# Tuning a minibinder against a bacterial aldo/keto reductase

The target is a bacterial aldo/keto reductase: MKLALGGAQFGFAYGVSNSTGQVPRQEARKIVSLARLAGVDTIDTAISYGDSEICLGEIGVGDFRVVTKLPPMPDDIADAADWVRGQITGSLNRLGVARVHGLLLHRADQLLGKQGQTLASALLRARQDGLVGKVGVSIYDPEQLAAIMPVCTPDIVQAPLNLLDRRLETSGWLQRLHDVGVEVHTRSAFLQGLLVMNQATMPPRFGRWRVLWDTWQTWLDAHGVSATRACLQYPLSFPQVDRVVVGVSSTAEFRMLLDDAAVVATTTELPDLACTDMDLINPSNWNRL

The starting binder is: RTSEELLSEEQSDKINDFAVEYGKPYLNLWFLFDRIVAGRATEEEREKFLQQMEKNIEAYKANPEKEKYRLMGEVAEIMLKALEK

Predicted complex (target, then binder):
Amino acid sequence: MKLALGGAQFGFAYGVSNSTGQVPRQEARKIVSLARLAGVDTIDTAISYGDSEICLGEIGVGDFRVVTKLPPMPDDIADAADWVRGQITGSLNRLGVARVHGLLLHRADQLLGKQGQTLASALLRARQDGLVGKVGVSIYDPEQLAAIMPVCTPDIVQAPLNLLDRRLETSGWLQRLHDVGVEVHTRSAFLQGLLVMNQATMPPRFGRWRVLWDTWQTWLDAHGVSATRACLQYPLSFPQVDRVVVGVSSTAEFRMLLDDAAVVATTTELPDLACTDMDLINPSNWNRL
Amino acid sequence: RTSEELLSEEQSDKINDFAVEYGKPYLNLWFLFDRIVAGRATEEEREKFLQQMEKNIEAYKANPEKEKYRLMGEVAEIMLKALEK
Repeated sequence: MKLALGGAQFGFAYGVSNSTGQVPRQEARKIVSLARLAGVDTIDTAISYGDSEICLGEIGVGDFRVVTKLPPMPDDIADAADWVRGQITGSLNRLGVARVHGLLLHRADQLLGKQGQTLASALLRARQDGLVGKVGVSIYDPEQLAAIMPVCTPDIVQAPLNLLDRRLETSGWLQRLHDVGVEVHTRSAFLQGLLVMNQATMPPRFGRWRVLWDTWQTWLDAHGVSATRACLQYPLSFPQVDRVVVGVSSTAEFRMLLDDAAVVATTTELPDLACTDMDLINPSNWNRL
Repeated sequence: RTSEELLSEEQSDKINDFAVEYGKPYLNLWFLFDRIVAGRATEEEREKFLQQMEKNIEAYKANPEKEKYRLMGEVAEIMLKALEK
């Protein structure tokens, strides 16, 4: 199955549409059990996701392909290899596993900085030592890959792909990564819930794009398709995408996503939502709206 | 409507625990229940669901001492009663 379970919501309150806070431990256990039953084999988390790794370790996730992420390395680190090993060892202990499937740089632009070569070497050392199966990067702008690939050829790339932000596909990088055997994970199918929330309850700061929201609602009404299904089917439609990472706050939400992911997509035109406005498609910009 | 609006937490847990224990066919029945509750099921899907719930209850009646069949029948009763709301 191409769905992968995201773990940010296990560590803290996550997403602009989230009104219920961090997922409680008992609910997290049910979500993971449901993932296992449904044939989901991949969990995506990060060191910076609060107590997410601890939560997953308490549940027991050794039968999953676990992907985690290193936080930005501090500027004052003298020994990058030692720092990386310390971070990985911490993750392995919190997760309760002997190795992870993948280790990603949470901020890929560090590979382009002063310590980029030593950081790249440290990642490769961790893979050689068998603590991680694959190394890679989490990016935002696919055009970063032109500079990153020569510094560190990743085994995994994680990038956004949704009905607004189509750059992974339109840049040609999705196909290029596939052609060289890079495992591709997508995130942000729902843009932190913005694409699937009731437009009446949408925070006013997103009203600036009212024409897009009207286009979206008109398209959904015309096609008789839920927002969740349409958002999910878009990244799932690409054979070059290996995993689509989704976060859920409850077993009920997850059942609906699992059901929608199992539906064979019929030929459906895409809504006219493609957007290049970084203020909208990059959530890190939302605090200045 | 959502299934969580029609079911107590205990009822939802019971249905979930049964599917986890006895496998994916019962998860697929829960998907179908969700679609019916939301008004997104086809008439054919609704009929298949109702027929399967009747079969599950009959299996319980025929084998009341077997734990799997008792739980299966109880889950079916919970789901059918919820649809009456």

All structures and effects here are computed rather than measured, with each effect drawn from a comparison of predicted interfaces.

## Round 1: Val20→Ala

Val20, in the binder's first helix, lightly brushes the target's Ser33 and Leu37. For Val20→Ala, predicted binding is lower, so the starting design remains the current lead. Alanine keeps only a faint contact with Leu37, which suggests that valine's extra bulk is useful here.

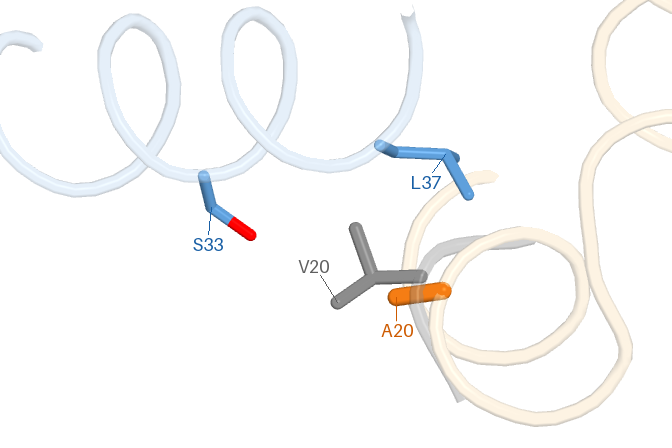
Val20→Ala, with the old side chain in gray, the new one in orange and the target's Ser33 and Leu37 in blue. Each close-up shows one of several predicted models, with close polar atoms joined by dashes; some don't hold up in repeat predictions, and the text doesn't count them.

## Round 2: Asp13→Asn/Arg35→Thr

Both binder residues form salt bridges: Asp13, in the first helix, with the target's Lys30, and Arg35, in the second, with its Asp259. Together, the replacements are expected to weaken the complex greatly, and they are dropped. The variant cannot be placed reliably on the target. Losing two charge pairs is a likely cause, though their shares cannot be separated.

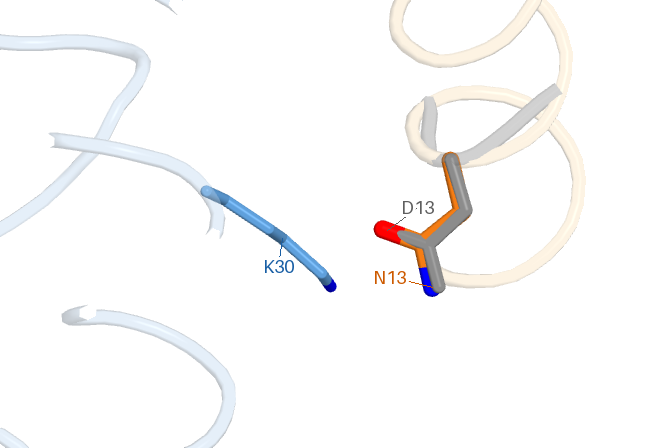
Asp13→Asn near the target's Lys30, with the variant overlaid on the earlier design's pose.

## Round 3: Ser3→Gly/Arg35→Glu

Ser3, in a binder loop, grazes the target's Arg255, while Arg35 pairs with the target's Asp259. Should these replacements be adopted, the target is predicted to be held far more weakly, so the lead stands. Again, no dependable bound arrangement emerges. Glutamate probably repels Asp259, although glycine could also contribute by loosening the loop.

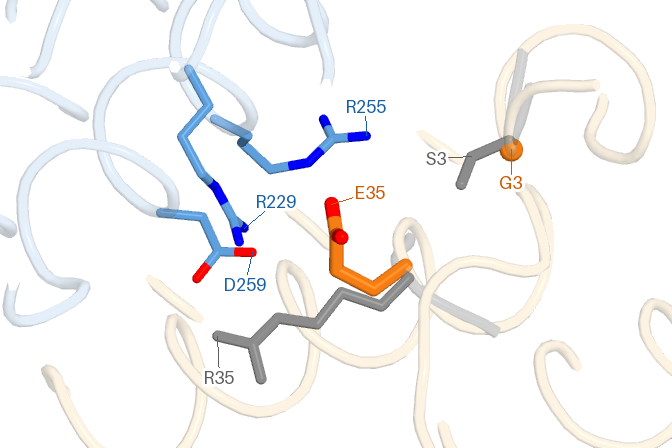
Ser3→Gly/Arg35→Glu overlaid on the earlier design's pose, with the target's Arg229, Arg255 and Asp259.

## Round 4: Phe31→Met

Phe31, in the binder's second helix, rests against the target's Arg255, Leu258 and Asp259. Relative to the current lead, Phe31→Met raises predicted affinity and is carried forward.

Methionine meets the same three residues. The binder's Arg35 now also nestles against Asp259, while its Leu27 loses contact with the target's Leu34. A slimmer hydrophobic side chain may fit this spot better than a rigid ring.

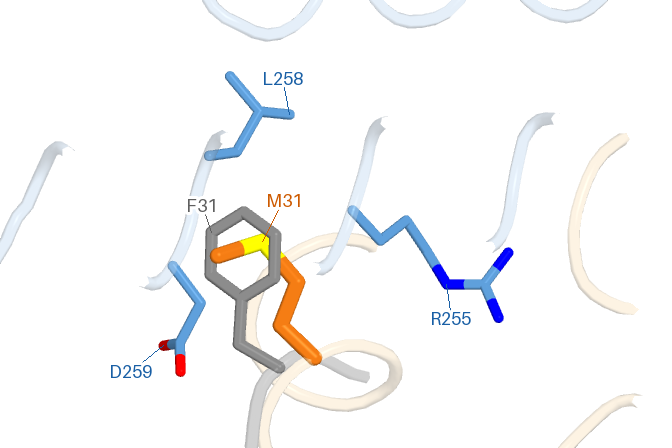
Phe31→Met with the target's Arg255, Leu258 and Asp259.

## Round 5: Asn16→Phe

Asn16, in the binder's first helix, only skims the target's Lys30, Leu34 and Thr251. For Asn16→Phe, computed binding is higher, making this the current lead.

The ring settles against Lys30 and Leu34, plausibly covering the leucine and the lysine's carbon stem better than a small polar amide can. Elsewhere, the binder's Val20 loses its packing with the target's Ser33, and its Arg40 is no longer close to the target's similarly charged Arg229.

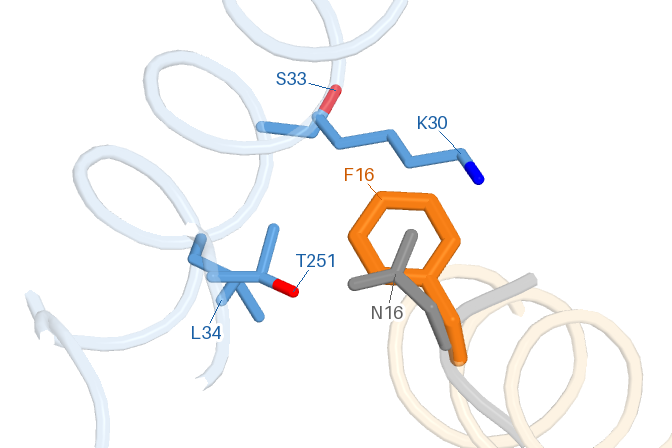
Asn16→Phe with the target's Lys30, Ser33, Leu34 and Thr251.

## Round 6: Asp34→Asn

Asp34, in the binder's second helix, forms a salt bridge with the target's Arg255. Asp34→Asn is expected to weaken the complex severely and is set aside. The modelling finds no convincing placement for this variant. Since asparagine is about the same size but neutral, the negative charge is probably what matters.

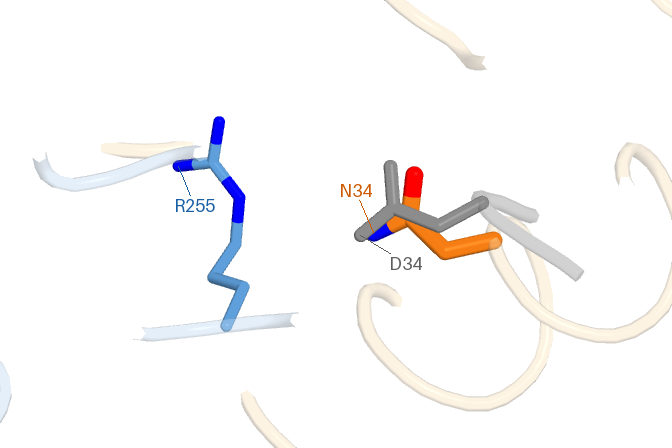
Asp34→Asn with the target's Arg255.

## Round 7: Glu4→Asp

In the current lead, the loop residue Glu4 lies against the target's Ala252 and forms a salt bridge with its Arg255. Should Glu4→Asp be adopted, the target is predicted to be held about as tightly, and the lead keeps Glu4.

The shorter aspartate loses the bridge and scarcely reaches Ala252, while the binder's Arg40 is again near the target's Arg229. This loop's bridge apparently contributes little.

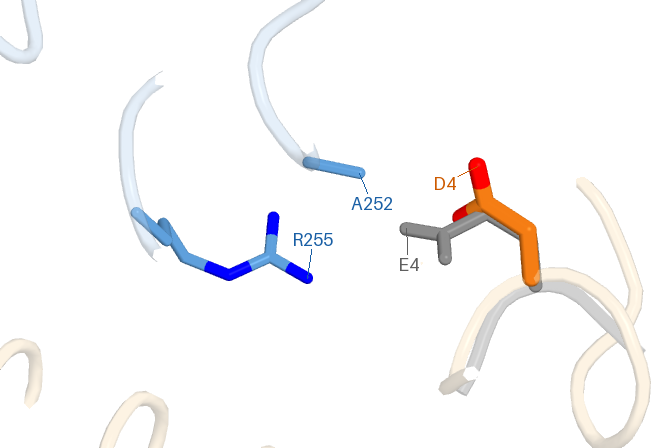
Glu4→Asp with the target's Ala252 and Arg255.

## Round 8: Ala19→Trp

Ala19, in the binder's first helix, makes glancing contact with the target's Leu37. Against the current lead, Ala19→Trp sharply lowers predicted affinity and is discarded. There is no trustworthy complex to inspect, but tryptophan may simply be too large for the available space.

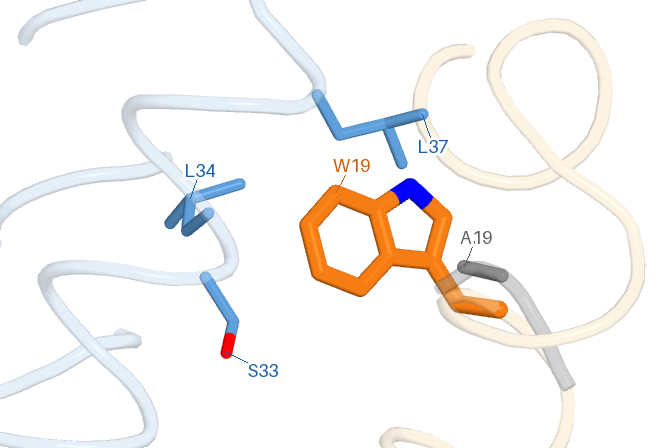
Ala19→Trp with the target's Ser33, Leu34 and Leu37.

## Round 9: Phe16→Glu/Met31→Leu

The binder's Phe16 covers the target's Lys30 and Leu34, and its Met31 spans the target's Arg255, Leu258 and Asp259. For this pair of replacements, modelled binding is much lower, and neither is kept.

Glu16 contacts the target's Lys30 and Thr251 but leaves Leu34, while Leu31 retains only Arg255. The binder's Leu27 trades Arg255 for Leu34, its Lys24 loses packing with the target's Ala38, and its Arg40 gains a salt bridge to Asp259. Reduced nonpolar coverage at either replaced position could explain the drop.

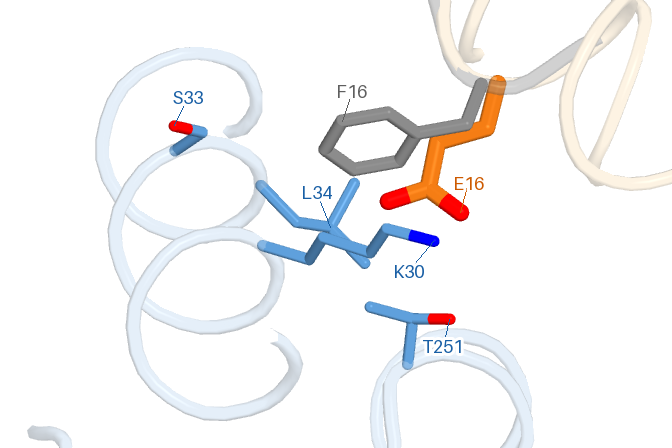
Phe16→Glu with the target's Lys30, Ser33, Leu34 and Thr251.

## Round 10: Leu27→Ile

Leu27, in the binder's second helix, sits against the target's Leu37, Ala38 and Arg255. Leu27→Ile is expected to weaken the complex substantially, so leucine stays.

Isoleucine contacts the target's Leu34 and Leu37, giving up Ala38 and Arg255. The binder's Phe16 also loses Leu34, and its Lys24 loses a hydrogen bond to the Ala38 backbone. Branching closer to the backbone seems to alter the fit enough to disturb neighboring contacts.

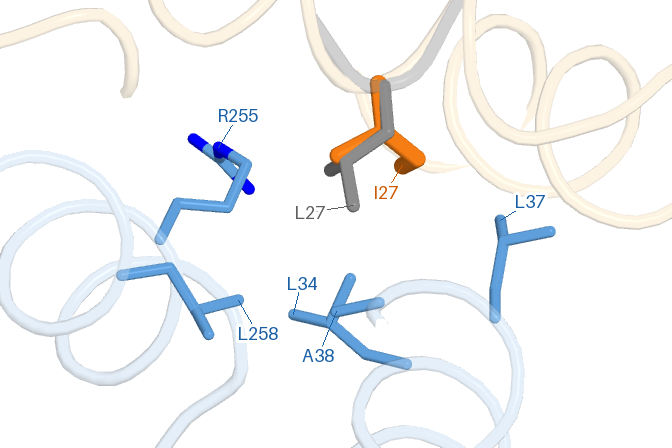
Leu27→Ile with the target's Leu34, Leu37, Ala38, Arg255 and Leu258.

## Round 11: Ala19→Val/Met31→Ile

The binder's Ala19 just reaches the target's Leu37, and its Met31 lies across the target's Arg255, Leu258 and Asp259. With both replacements adopted, the target is predicted to be held more tightly, and this becomes the current lead.

Val19 lightly touches the target's Leu34 as well as Leu37, and Ile31 keeps methionine's partners. The binder's Trp30 gains contact with Leu34, while its Arg35 loses packing with Asp259 but keeps the salt bridge. A snugger hydrophobic fit is plausible, though neither replacement can be credited alone.

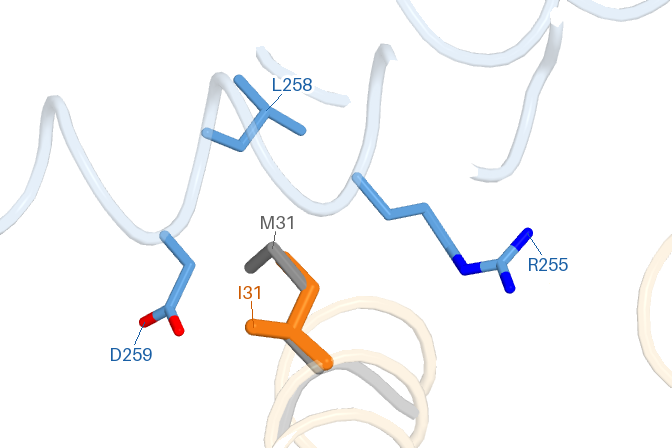
Met31→Ile with the target's Arg255, Leu258 and Asp259.

## Round 12: Ile31→Phe

This replacement restores the binder's original residue where Ile31 meets the target's Arg255, Leu258 and Asp259. With the current lead as the baseline, Ile31→Phe lowers computed affinity, so isoleucine remains.

The ring touches the same residues, but other contacts shift. The binder's Phe16 loses the target's Ser33 and Leu34, which the binder's Val20 and Leu27 respectively pick up, and its Lys24 loses packing with the target's Ala38. As in round 4, the ring appears to seat the binder less well than a smaller hydrophobic group.

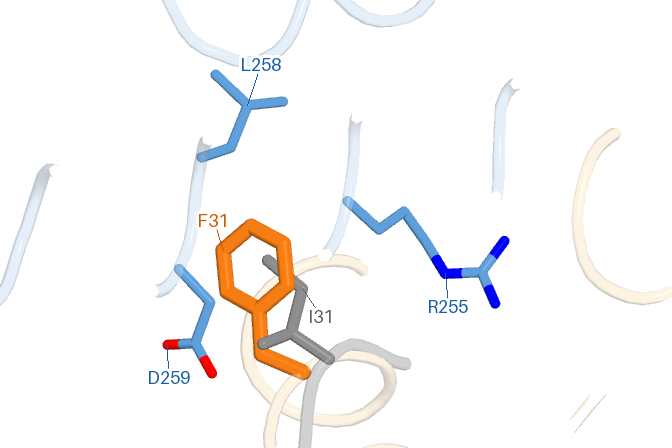
Ile31→Phe with the target's Arg255, Leu258 and Asp259.

## Round 13: Leu27→Ala

The binder's Leu27 spans the target's Leu37, Ala38 and Arg255. For Leu27→Ala, predicted binding is far lower, and the lead is unchanged.

Alanine manages only a slight touch on Leu37. The binder's Lys24 loses its hold on Ala38, and its Phe16 loses the target's Ser33, although its Ser3 gains a hydrogen bond to Arg255. Taken with round 10, this suggests that both leucine's size and its shape matter.

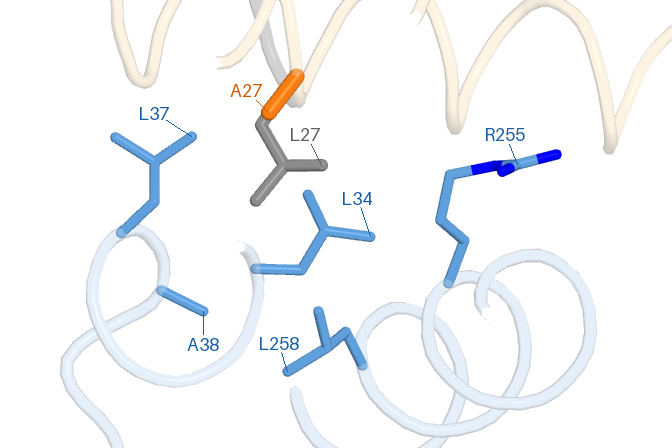
Leu27→Ala with the target's Leu34, Leu37, Ala38, Arg255 and Leu258.

## Round 14: Ile31→Lys/Arg35→Lys

The binder's Ile31 contacts the target's Arg255, Leu258 and Asp259, and its Arg35 forms a salt bridge with that same aspartate. The two lysines are expected to weaken the complex greatly and are not retained.

Lys31 keeps Arg255 and Leu258 but loses Asp259, which Lys35 only grazes. The binder's Lys24 also releases the target's Ala38. The broken bridge, a new positive charge beside Arg255, or both may be responsible.

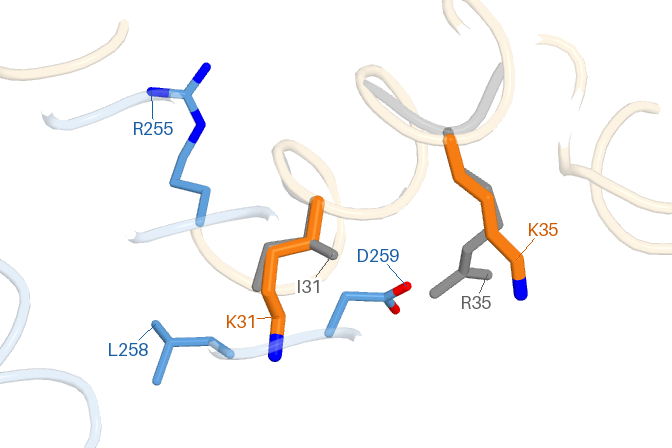
Ile31→Lys/Arg35→Lys with the target's Arg255, Leu258 and Asp259.

## Round 15: Phe16→Trp/Asp34→Ala

The binder's Phe16 rests on the target's Lys30, Ser33 and Leu34, while its Asp34 pairs with the target's Arg255. Compared with the current lead, these replacements lower predicted affinity steeply, and both are dropped.

Trp16 keeps phenylalanine's partners and adds the target's Thr251, but Ala34 loses the bridge and merely brushes the target's Met256. The binder's Ser3 and Glu4 engage Arg255, and its Arg40 meets Met256, while its Leu27 and Trp30 lose Arg255 and Leu34, respectively. Round 6 makes the missing charge the likelier cause, though tryptophan is not tested alone.

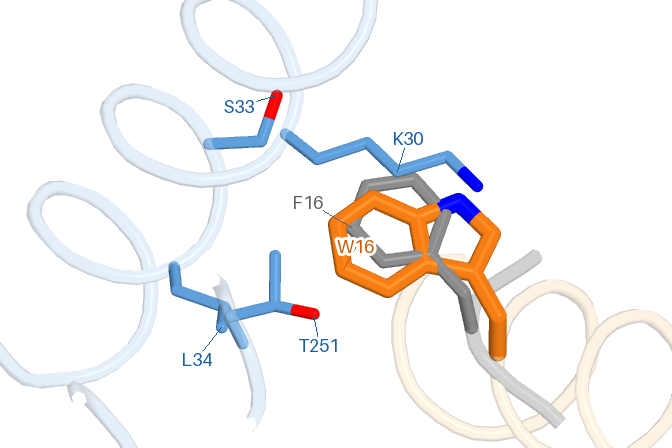
Phe16→Trp with the target's Lys30, Ser33, Leu34 and Thr251.

## The final design

The best design is the lead from round 11, which carries Asn16→Phe/Ala19→Val/Phe31→Ile and is predicted to bind far better than the start.

Its sequence is: RTSEELLSEEQSDKIFDFVVEYGKPYLNLWILFDRIVAGRATEEEREKFLQQMEKNIEAYKANPEKEKYRLMGEVAEIMLKALEK

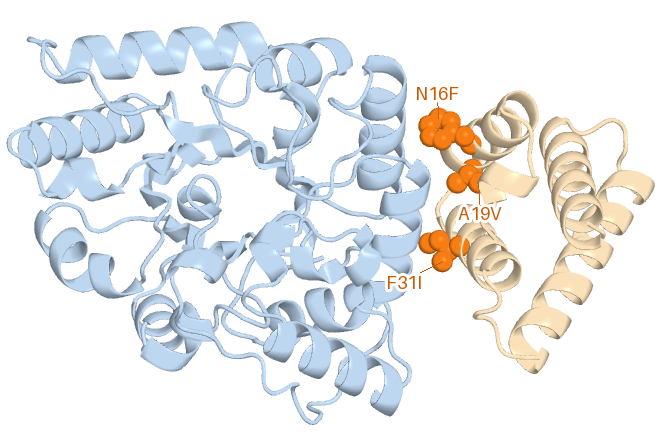
The whole final complex, with the target in pale blue, the binder in pale orange and side chains that differ from the start as orange spheres.

## What this target wants from a binder

The predictions favor a hydrophobic patch laid across the target's helices. On the binder, that means phenylalanine at 16 over the target's Lys30, Ser33 and Leu34, leucine at 27 against its Leu37, Ala38 and Arg255, and isoleucine or methionine at 31 beside its Leu258. The binder's Lys24 and Trp30 add contacts, though neither is varied, and valines at 19 and 20 appear to suit the edge.

Around this patch, the predictions favor complementary charges: the binder's Asp13, Asp34 and Arg35 facing the target's Lys30, Arg255 and Asp259, respectively. The evidence is clearest for Asp34, the only one of these replaced alone.

They argue against neutralizing the binder's Asp34, shrinking or reshaping Leu27, trimming Val20, and placing tryptophan at 19 or phenylalanine at 31. Charged side chains at 16 or 31 and replacements of Asp13 or Arg35 also fare poorly, although they appear only alongside other changes.